Recognition of a DUF3168 domain-containing protein by a nanobody

The surface this nanobody covers on its target, a DUF3168 domain-containing protein from Aurantimonadaceae, spans helices and neighbouring strands. Aliphatic side chains lie there among charged groups, most of them acidic.

The target sequence is MIVTEIEARLVERCHARFAIIGDAIGLAAVRDRPKASPAAYVVPIREVSGDNSRMTGVQQRTEIDVGVVIIVDNLSDALGAAAGQDLEVLKTAVRAALIGWQPASADDVITHVSGELTNAKGGTVWWEEQFAAAYYQEDS

The starting binder sequence is QLQLVESGGGLVQAGGSMRLSCAASGSISNYVMGWHRQAPGKQRELVAAIYGDRTYYDDSVKGRFTISRDNTKNTVYLQMNSLKVEDTAVYYCARLYFSFGEDDYWGQGTQVTVSS

A model of the two together, with the target as the first chain:
């Protein structure tokens, strides 16, 4: 499963950058903030299948958007700019680990789609990165 | 727009069992589905979640509650056993995109009342 492979890739390449690297279930369990920071969570966003490419049977190329939610502490009011620098380092590390890498279950390499700030309250900053991957589905 | 409709709530005696259902108007198979609850005067809290073969349970319900789903019926279930008075709450089904991006989808909620 591509989402699981991305999680494992981040553990391999980014473990020194994050106190937590988790999945969608781990993110769903976060109340106000993660138990340790900085944290990254790999989550599924959506899948969209293209047209059947076969005259008999079924083969469809499925595109998947995968999220990486990055959470950093902004607890020290002394250095709001420091939290911004930490976020930029973390974004760069995640992008370097994923962009151009092809998971074993994927049909193509991973590409970056977007990044945005989604939460800056409660002493944390939440940043969502979106990546695209693809795989083929077939009839059995 | 996805709609989620919870059912199966009601009044039950402590130690009893109850099964909640959440019918979705669209596919749930590749999404994180969760059950949350909100007791009077408290914040909504995650009770259980399911994604693929992975499940989560809050410590207060581990061993008593089981989340499951039937993707062919687009339905999520919460089996609640050994119910306690502190399980009294409105239970909400959700399809989660987490705080931002696309909005999470929530059902209307179903009341569960556990009497001593």
């Amino acid at each position: 499963m591509i989402v699981t492979e991305i999680e494992a890739r981040l553990v391999e390449r980014c473990h020194a950058r994050f106190a937590i690297i988790g999945d969608a279930i781990g993110l769903a369990a976060v109340r106000d903030r993660p138990k340790a920071s900085p944290a990254a969570y790999v989550v599924p966003i959506r899948e969209v299948s293209g047209d059947n490419s076969r005259m008999t049977g079924v083969q469809q190329r499925t595109e998947i958007d995968v999220g990486v939610v990055i959470i950093v502490d902004n607890l020290s009011d002394a250095l709001g700019a420091a939290a911004g620098q930490d976020l930029e380092v973390l974004k760069t590390a995640v992008r370097a680990a994923l962009i151009g890498w092809q998971p074993a279950s994927a049909d193509d390499v991973i590409t970056h789609v977007s990044g945005e700030l989604t939460n800056a309250k409660g002493g944390t900053v939440w940043w969502e990165e979106q990546f695209a991957a693809a795989y083929y589905q077939e009839d059995s | 727009q996805l709609q989620l409709v919870e059912s199966g709530g009601g009044l039950v005696q402590a130690g009893g069992s109850m099964r909640l259902s959440c019918a979705a108007s669209g596919s749930i198979s590749n999404y994180v589905m969760g059950w949350h609850r909100q007791a009077p005067g408290k914040q909504r809290e995650l009770v259980a979640a399911i994604y693929g073969d992975r499940t989560y349970y809050d410590d207060s319900v581990k061993g008593r509650f089981t989340i499951s789903r039937d993707n062919t019926k687009n339905t999520v279930y919460l089996q609640m056993n050994s119910l306690k008075v502190e399980d009294t709450a409105v239970y909400y089904c959700a399809r989660l995109y987490f705080s931002f991006g696309e909005d999470d989808y929530w059902g209307q909620g179903t009341q569960v009342t556990v009497s001593s």

All structures and binding effects described here are computational predictions, with no experimental measurements behind them. Residues are numbered sequentially along each chain, without an antibody scheme. Each candidate is built on and compared with the template, the best binder so far.

The first candidate, Thr55Val in CDR2, is predicted to be about equivalent to the template, which is retained. Both side chains only graze target Ile25, so exchanging a hydroxyl for a methyl group probably has little to act on.

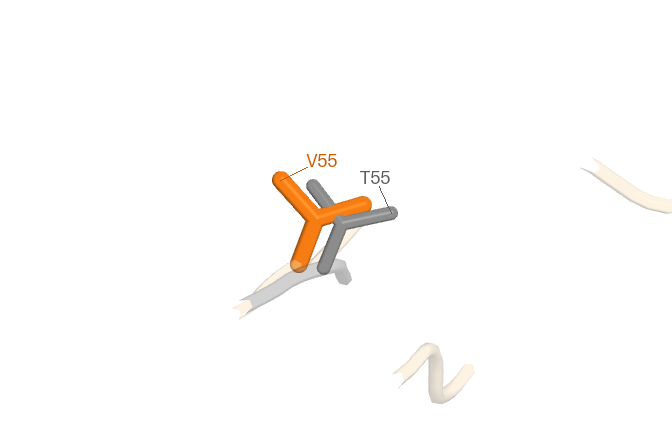
Thr55Val, with the old side chain gray and the new one orange; target residues, blue in other close-ups, are too distant to be drawn. Here and below, any dashes link polar atoms that lie close in one sampled model; a bond that most other predictions lack is treated as absent in the text.

Modelling indicates that Gly101Arg in CDR3 leaves the interface about as strong. Glycine has no steady contact, whereas arginine forms a salt bridge with target Glu116 and hydrogen bonds to Ser114 and Gln130. Binder Phe98, however, loses target Ala24 and Val43, which may cancel the gain. Glycine stays.

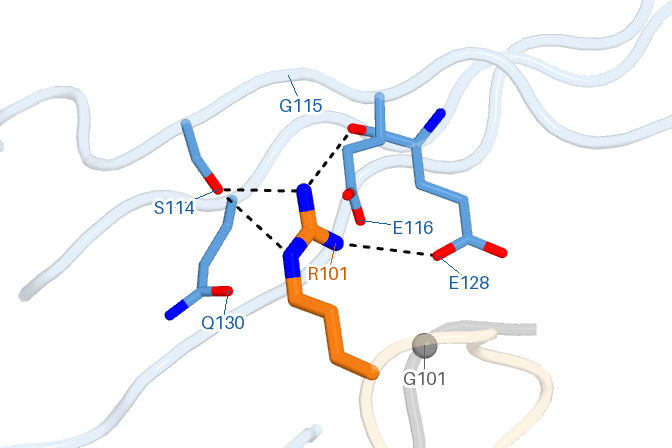
Gly101Arg beside target Ser114, Glu116 and Gln130.

The predicted consequence of Arg54Ile is much weaker binding. This CDR2 arginine forms salt bridges with target Glu7 and Asp23. Isoleucine has neither the charge nor the reach to pair with them, which may be why the candidate cannot be placed reliably on the target.

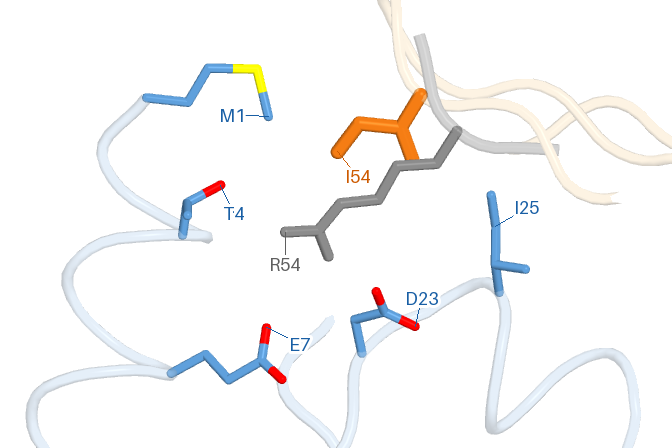
Arg54Ile with target Glu7, Asp23 and Ile25.

Following Phe100Ala in CDR3, computed binding is essentially unaltered, and the template stands. The ring lies against target Val69, Thr118 and Glu128; alanine still touches Thr118, and its backbone hydrogen bonds to Glu128. A large side chain appears dispensable here.

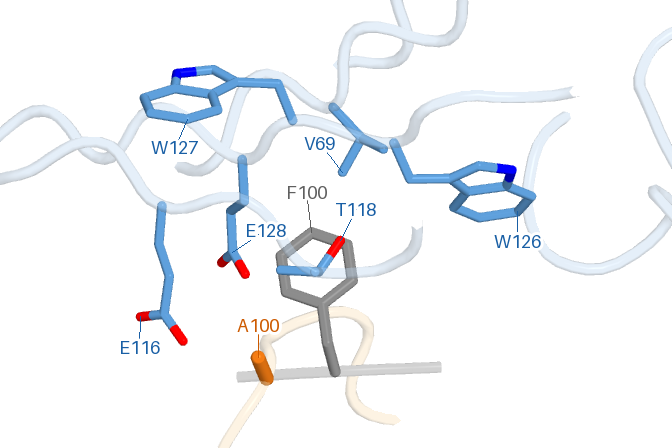
Phe100Ala near target Val69, Thr118 and Glu128.

Checked in silico, Tyr51Gly looks like a large downgrade. The CDR2 tyrosine rests on target Met1, Ile25 and Pro44, and with glycine no dependable binding arrangement emerges. Lost nonpolar packing and a more flexible backbone could both contribute.

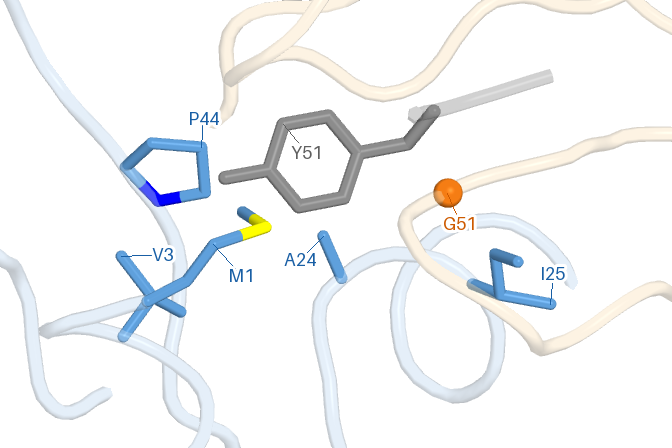
Tyr51Gly with target Met1, Ile25 and Pro44.

Against the template, Ser99Met with Phe100Leu is predicted to be roughly equivalent and is not adopted. Where serine has no stable contact, methionine reaches target Val43, Ile45, Gly67, Val69 and Glu128. Leucine behaves as alanine does, touching target Thr118 and bonding to Glu128 through its backbone. Binder Glu102 gains target Ile45 while binder Phe98 loses target Val43, so packing may be more redistributed than improved.

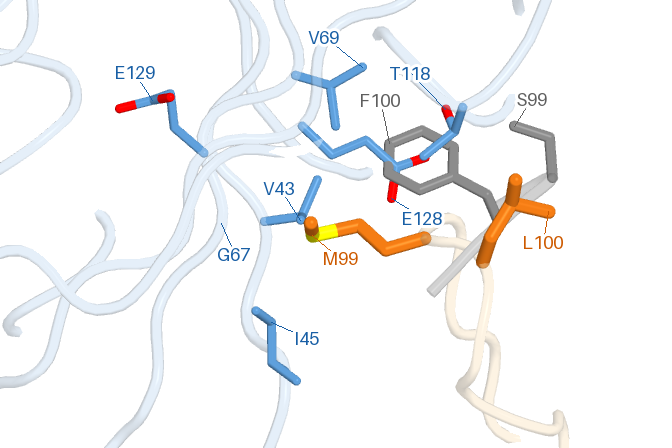
Ser99Met and Phe100Leu among target Val43, Ile45, Val69, Thr118 and Glu128.

The model indicates that Arg54Trp with Phe98Thr greatly weakens the interface. The pair removes both the arginine's salt bridges and a CDR3 ring that covers target Ala24, Leu27, Ala28 and Val43, a nonpolar patch that small, polar threonine seems ill suited to fill. The candidate's placement is uncertain, and the two effects cannot be separated.

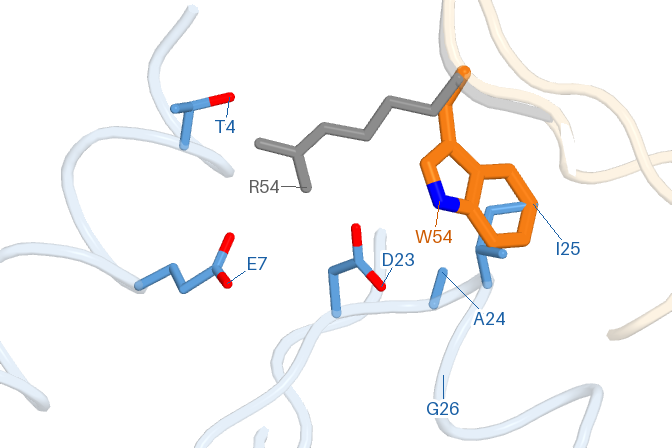
Arg54Trp, with the candidate laid onto the template's pose, near target Thr4, Glu7, Asp23 and Ile25.

The expected consequence of Phe98Tyr with Phe100Pro is weakened binding. Tyrosine would bring a hydroxyl to that same nonpolar patch, while proline restricts the CDR3 backbone. Without a trustworthy pose, contacts cannot show which matters.

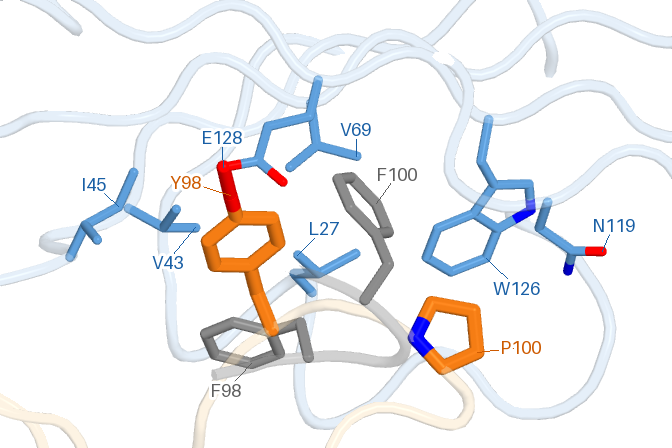
Phe98Tyr and Phe100Pro with target Leu27, Val43, Val69 and Glu128.

Following Asn30Phe in CDR1, predicted binding is greatly enhanced. Asparagine offers a hydrogen bond to target Glu47, whereas phenylalanine settles against Val3, Pro44, Arg46, Glu47 and Ile64. Binder Tyr51 also picks up target Ala24. Burying these nonpolar side chains, and perhaps the carbon stems of the charged ones, probably outweighs a hydrogen bond for which water competes. This candidate becomes the template.

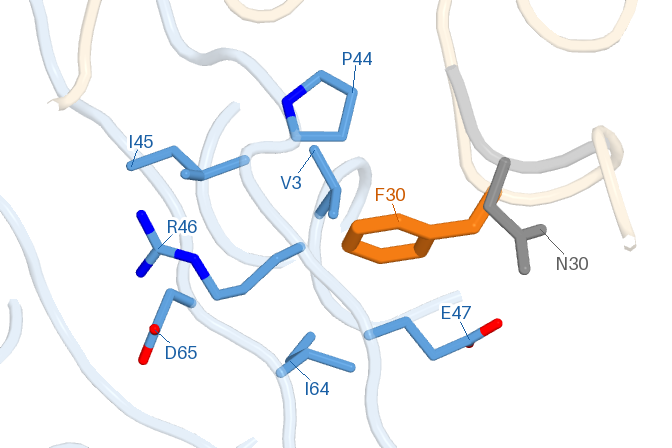
Asn30Phe with target Val3, Pro44, Arg46, Glu47 and Ile64.

In silico, Tyr31Gln with Tyr56Trp looks like a major step down. In CDR1, Tyr31 lies along target Arg46 and hydrogen bonds to the backbone of Glu47; glutamine holds neither. Binder Glu102 also loses its salt bridge to target Arg46. Because tryptophan keeps the CDR2 tyrosine's contacts with target Ile25 and Ala29, position 31 is the likelier cause, although it is not tested alone.

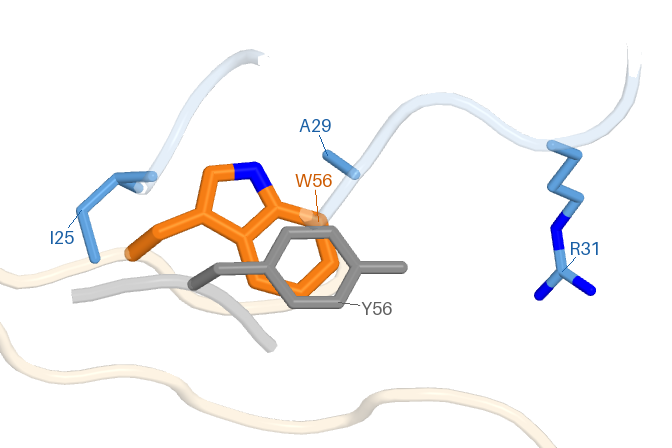
Tyr56Trp beside target Ile25, Ala29 and Arg31.

Relative to the template, Tyr51Val with Arg54Tyr is predicted to be far worse, and it yields no reliable pose. Valine may be too short to replace the ring against target Ala24, Ile25 and Pro44, and the new tyrosine offers no positive charge to target Glu7 and Asp23.

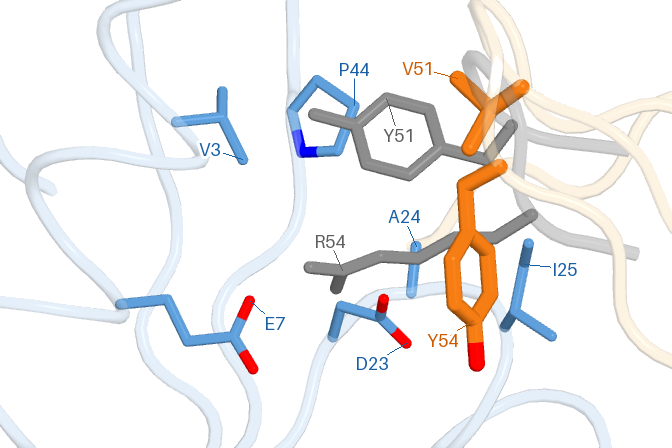
Tyr51Val and Arg54Tyr with target Glu7, Asp23, Ile25 and Pro44.

According to the model, Arg54Trp alone sharply weakens the interface. Tryptophan lies against target Thr4, Asp23 and Ile25, but the salt bridges are gone. CDR1 loosens too: binder Phe30 loses target Val3, and both it and binder Tyr31 lose target Arg46. Bulk appears to be no substitute for charge at this acidic site.

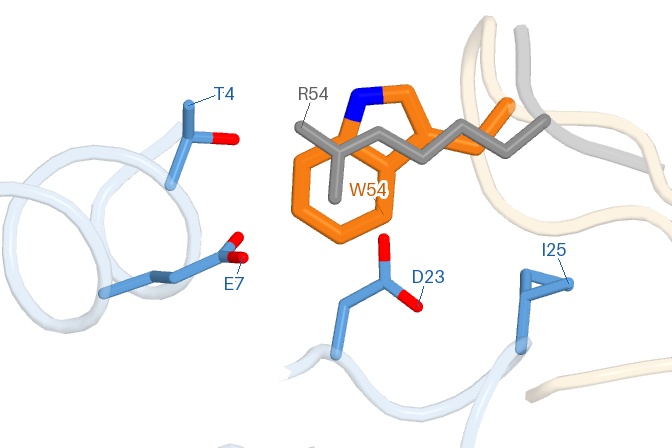
Arg54Trp with target Thr4, Glu7, Asp23 and Ile25.

The computed consequence of Thr55Lys with Tyr56Ile is weaker binding. Lysine, like threonine, only brushes target Ile25, and isoleucine keeps target Ile25 and Ala29 while adding Ala28. The cost may lie in neighbouring salt bridges, since binder Arg54 parts from target Glu7 and binder Asp58 from target Arg31. Either change could be responsible.

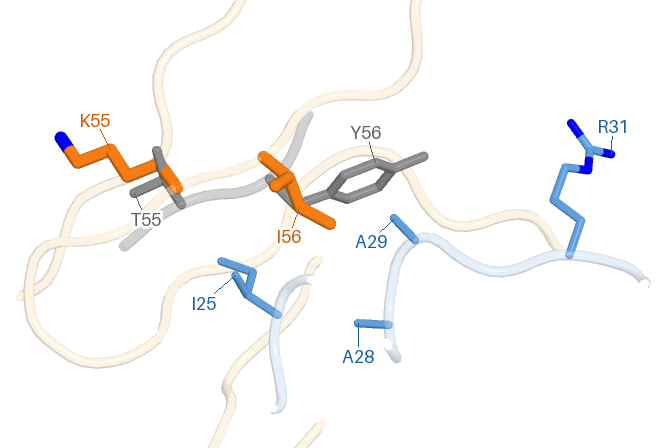
Thr55Lys and Tyr56Ile near target Ile25, Ala28, Ala29 and Arg31.

Following Tyr51Phe with Phe100Pro, modelled binding is enhanced, and both changes enter the template. Phe51 retains target Ala24, Ile25 and Pro44 and adds Met1 and Val3, nonpolar surroundings that suit a ring without a hydroxyl. Binder Phe100 only skims target Glu128 in the outgoing template, whereas proline sits against Glu116 and Thr118 and may steady the loop. This comparison cannot divide the credit.

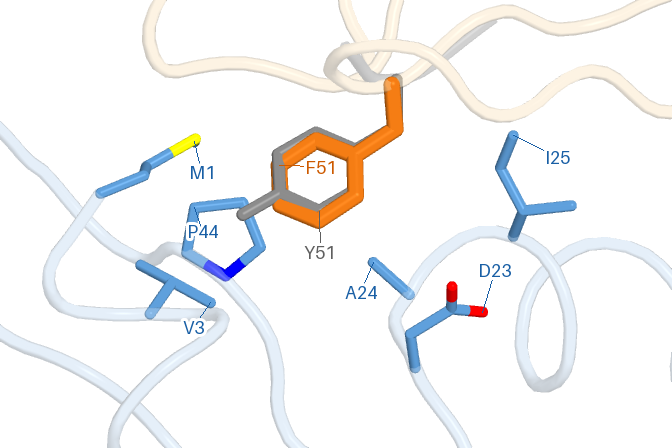
Tyr51Phe with target Met1, Val3, Ala24, Ile25 and Pro44.

Examined computationally, Phe30Lys with Pro100Arg looks like a severe downgrade. Lysine keeps target Glu47 and hydrogen bonds to Tyr135, but gives up the rest of the ring's packing, and binder Tyr31 loses its hold on target Arg46 and Glu47. Arginine touches target Glu116 without forming a salt bridge, and its backbone bonds to Glu128. The losses around CDR1 are a plausible cause, though removing proline may contribute.

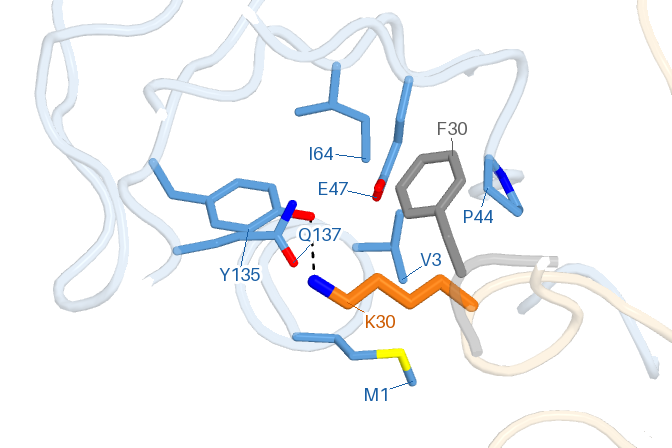
Phe30Lys with target Val3, Pro44, Glu47, Ile64 and Tyr135.

Compared with the template, the reversion Phe51Tyr is predicted to be about equivalent, so phenylalanine stays. Tyrosine keeps all the ring's contacts except target Val3. The hydroxyl seems to matter little, which points to Pro100 as the likelier source of the earlier joint gain.

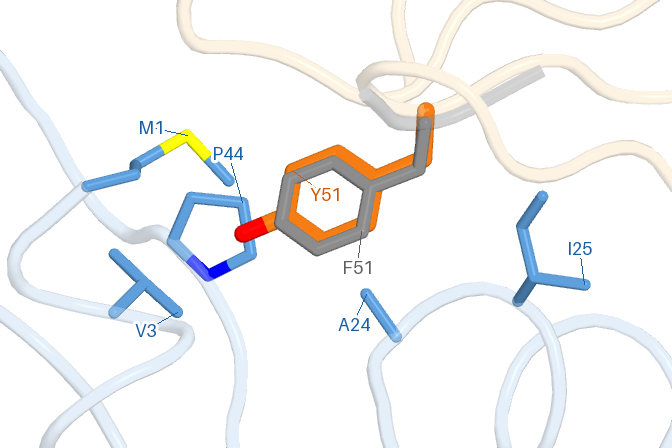
Phe51Tyr beside target Met1, Val3, Ala24, Ile25 and Pro44.

The model finds that Phe51Leu with Tyr97Val strengthens the interface, and both are carried forward. Of the ring's partners, leucine keeps only target Ile25. In CDR3, Tyr97 has a marginal contact with target Ile45 and valine has no lasting one, while binder Ser99 loses its packing on Ile45 and its hydrogen bond to target Gln130. These contacts do not explain the improvement.

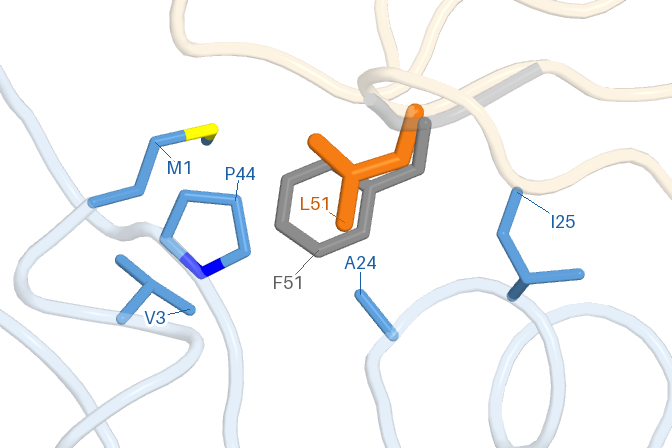
Phe51Leu with target Met1, Val3, Ala24, Ile25 and Pro44.

This last candidate is the best of the series. It differs from the start by Asn30Phe, Tyr51Leu, Tyr97Val and Phe100Pro, is predicted to bind far better, and has a confidently modelled interface.

Its sequence is QLQLVESGGGLVQAGGSMRLSCAASGSISFYVMGWHRQAPGKQRELVAAILGDRTYYDDSVKGRFTISRDNTKNTVYLQMNSLKVEDTAVYYCARLVFSPGEDDYWGQGTQVTVSS

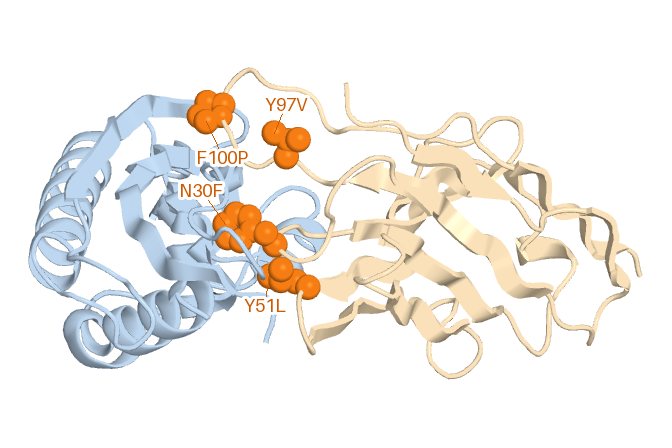
The whole final complex, with the target pale blue, the binder pale orange and the side chains that differ from the start as orange spheres.

Against this target, the predictions favor a binder that combines nonpolar packing with well-placed charges. In CDR1 they favor phenylalanine at position 30, against target Val3, Pro44 and Ile64, and tyrosine at 31, beside target Arg46 and Glu47. In CDR2 they favor arginine at 54 for target Glu7 and Asp23, and leucine or an aromatic ring at 51 over target Ile25. The best design also keeps binder Tyr56 and Phe98 on the nonpolar face of the target helix from Ala24 to Ala29, and pairs binder Asp58 and Glu102 with target Arg31 and Arg46, respectively. Binder position 100 needs no bulk, and proline appears to suit it when Phe30 and Phe98 are present.

The predictions most clearly disfavor replacing binder Arg54 with a hydrophobic residue or reducing position 51 to glycine. Lysine at 30, glutamine at 31 and substitutions at 56 or 98 also fare poorly, though each is seen only alongside another change. Additional contacts from binder positions 99 and 101 bring no predicted advantage in these candidates.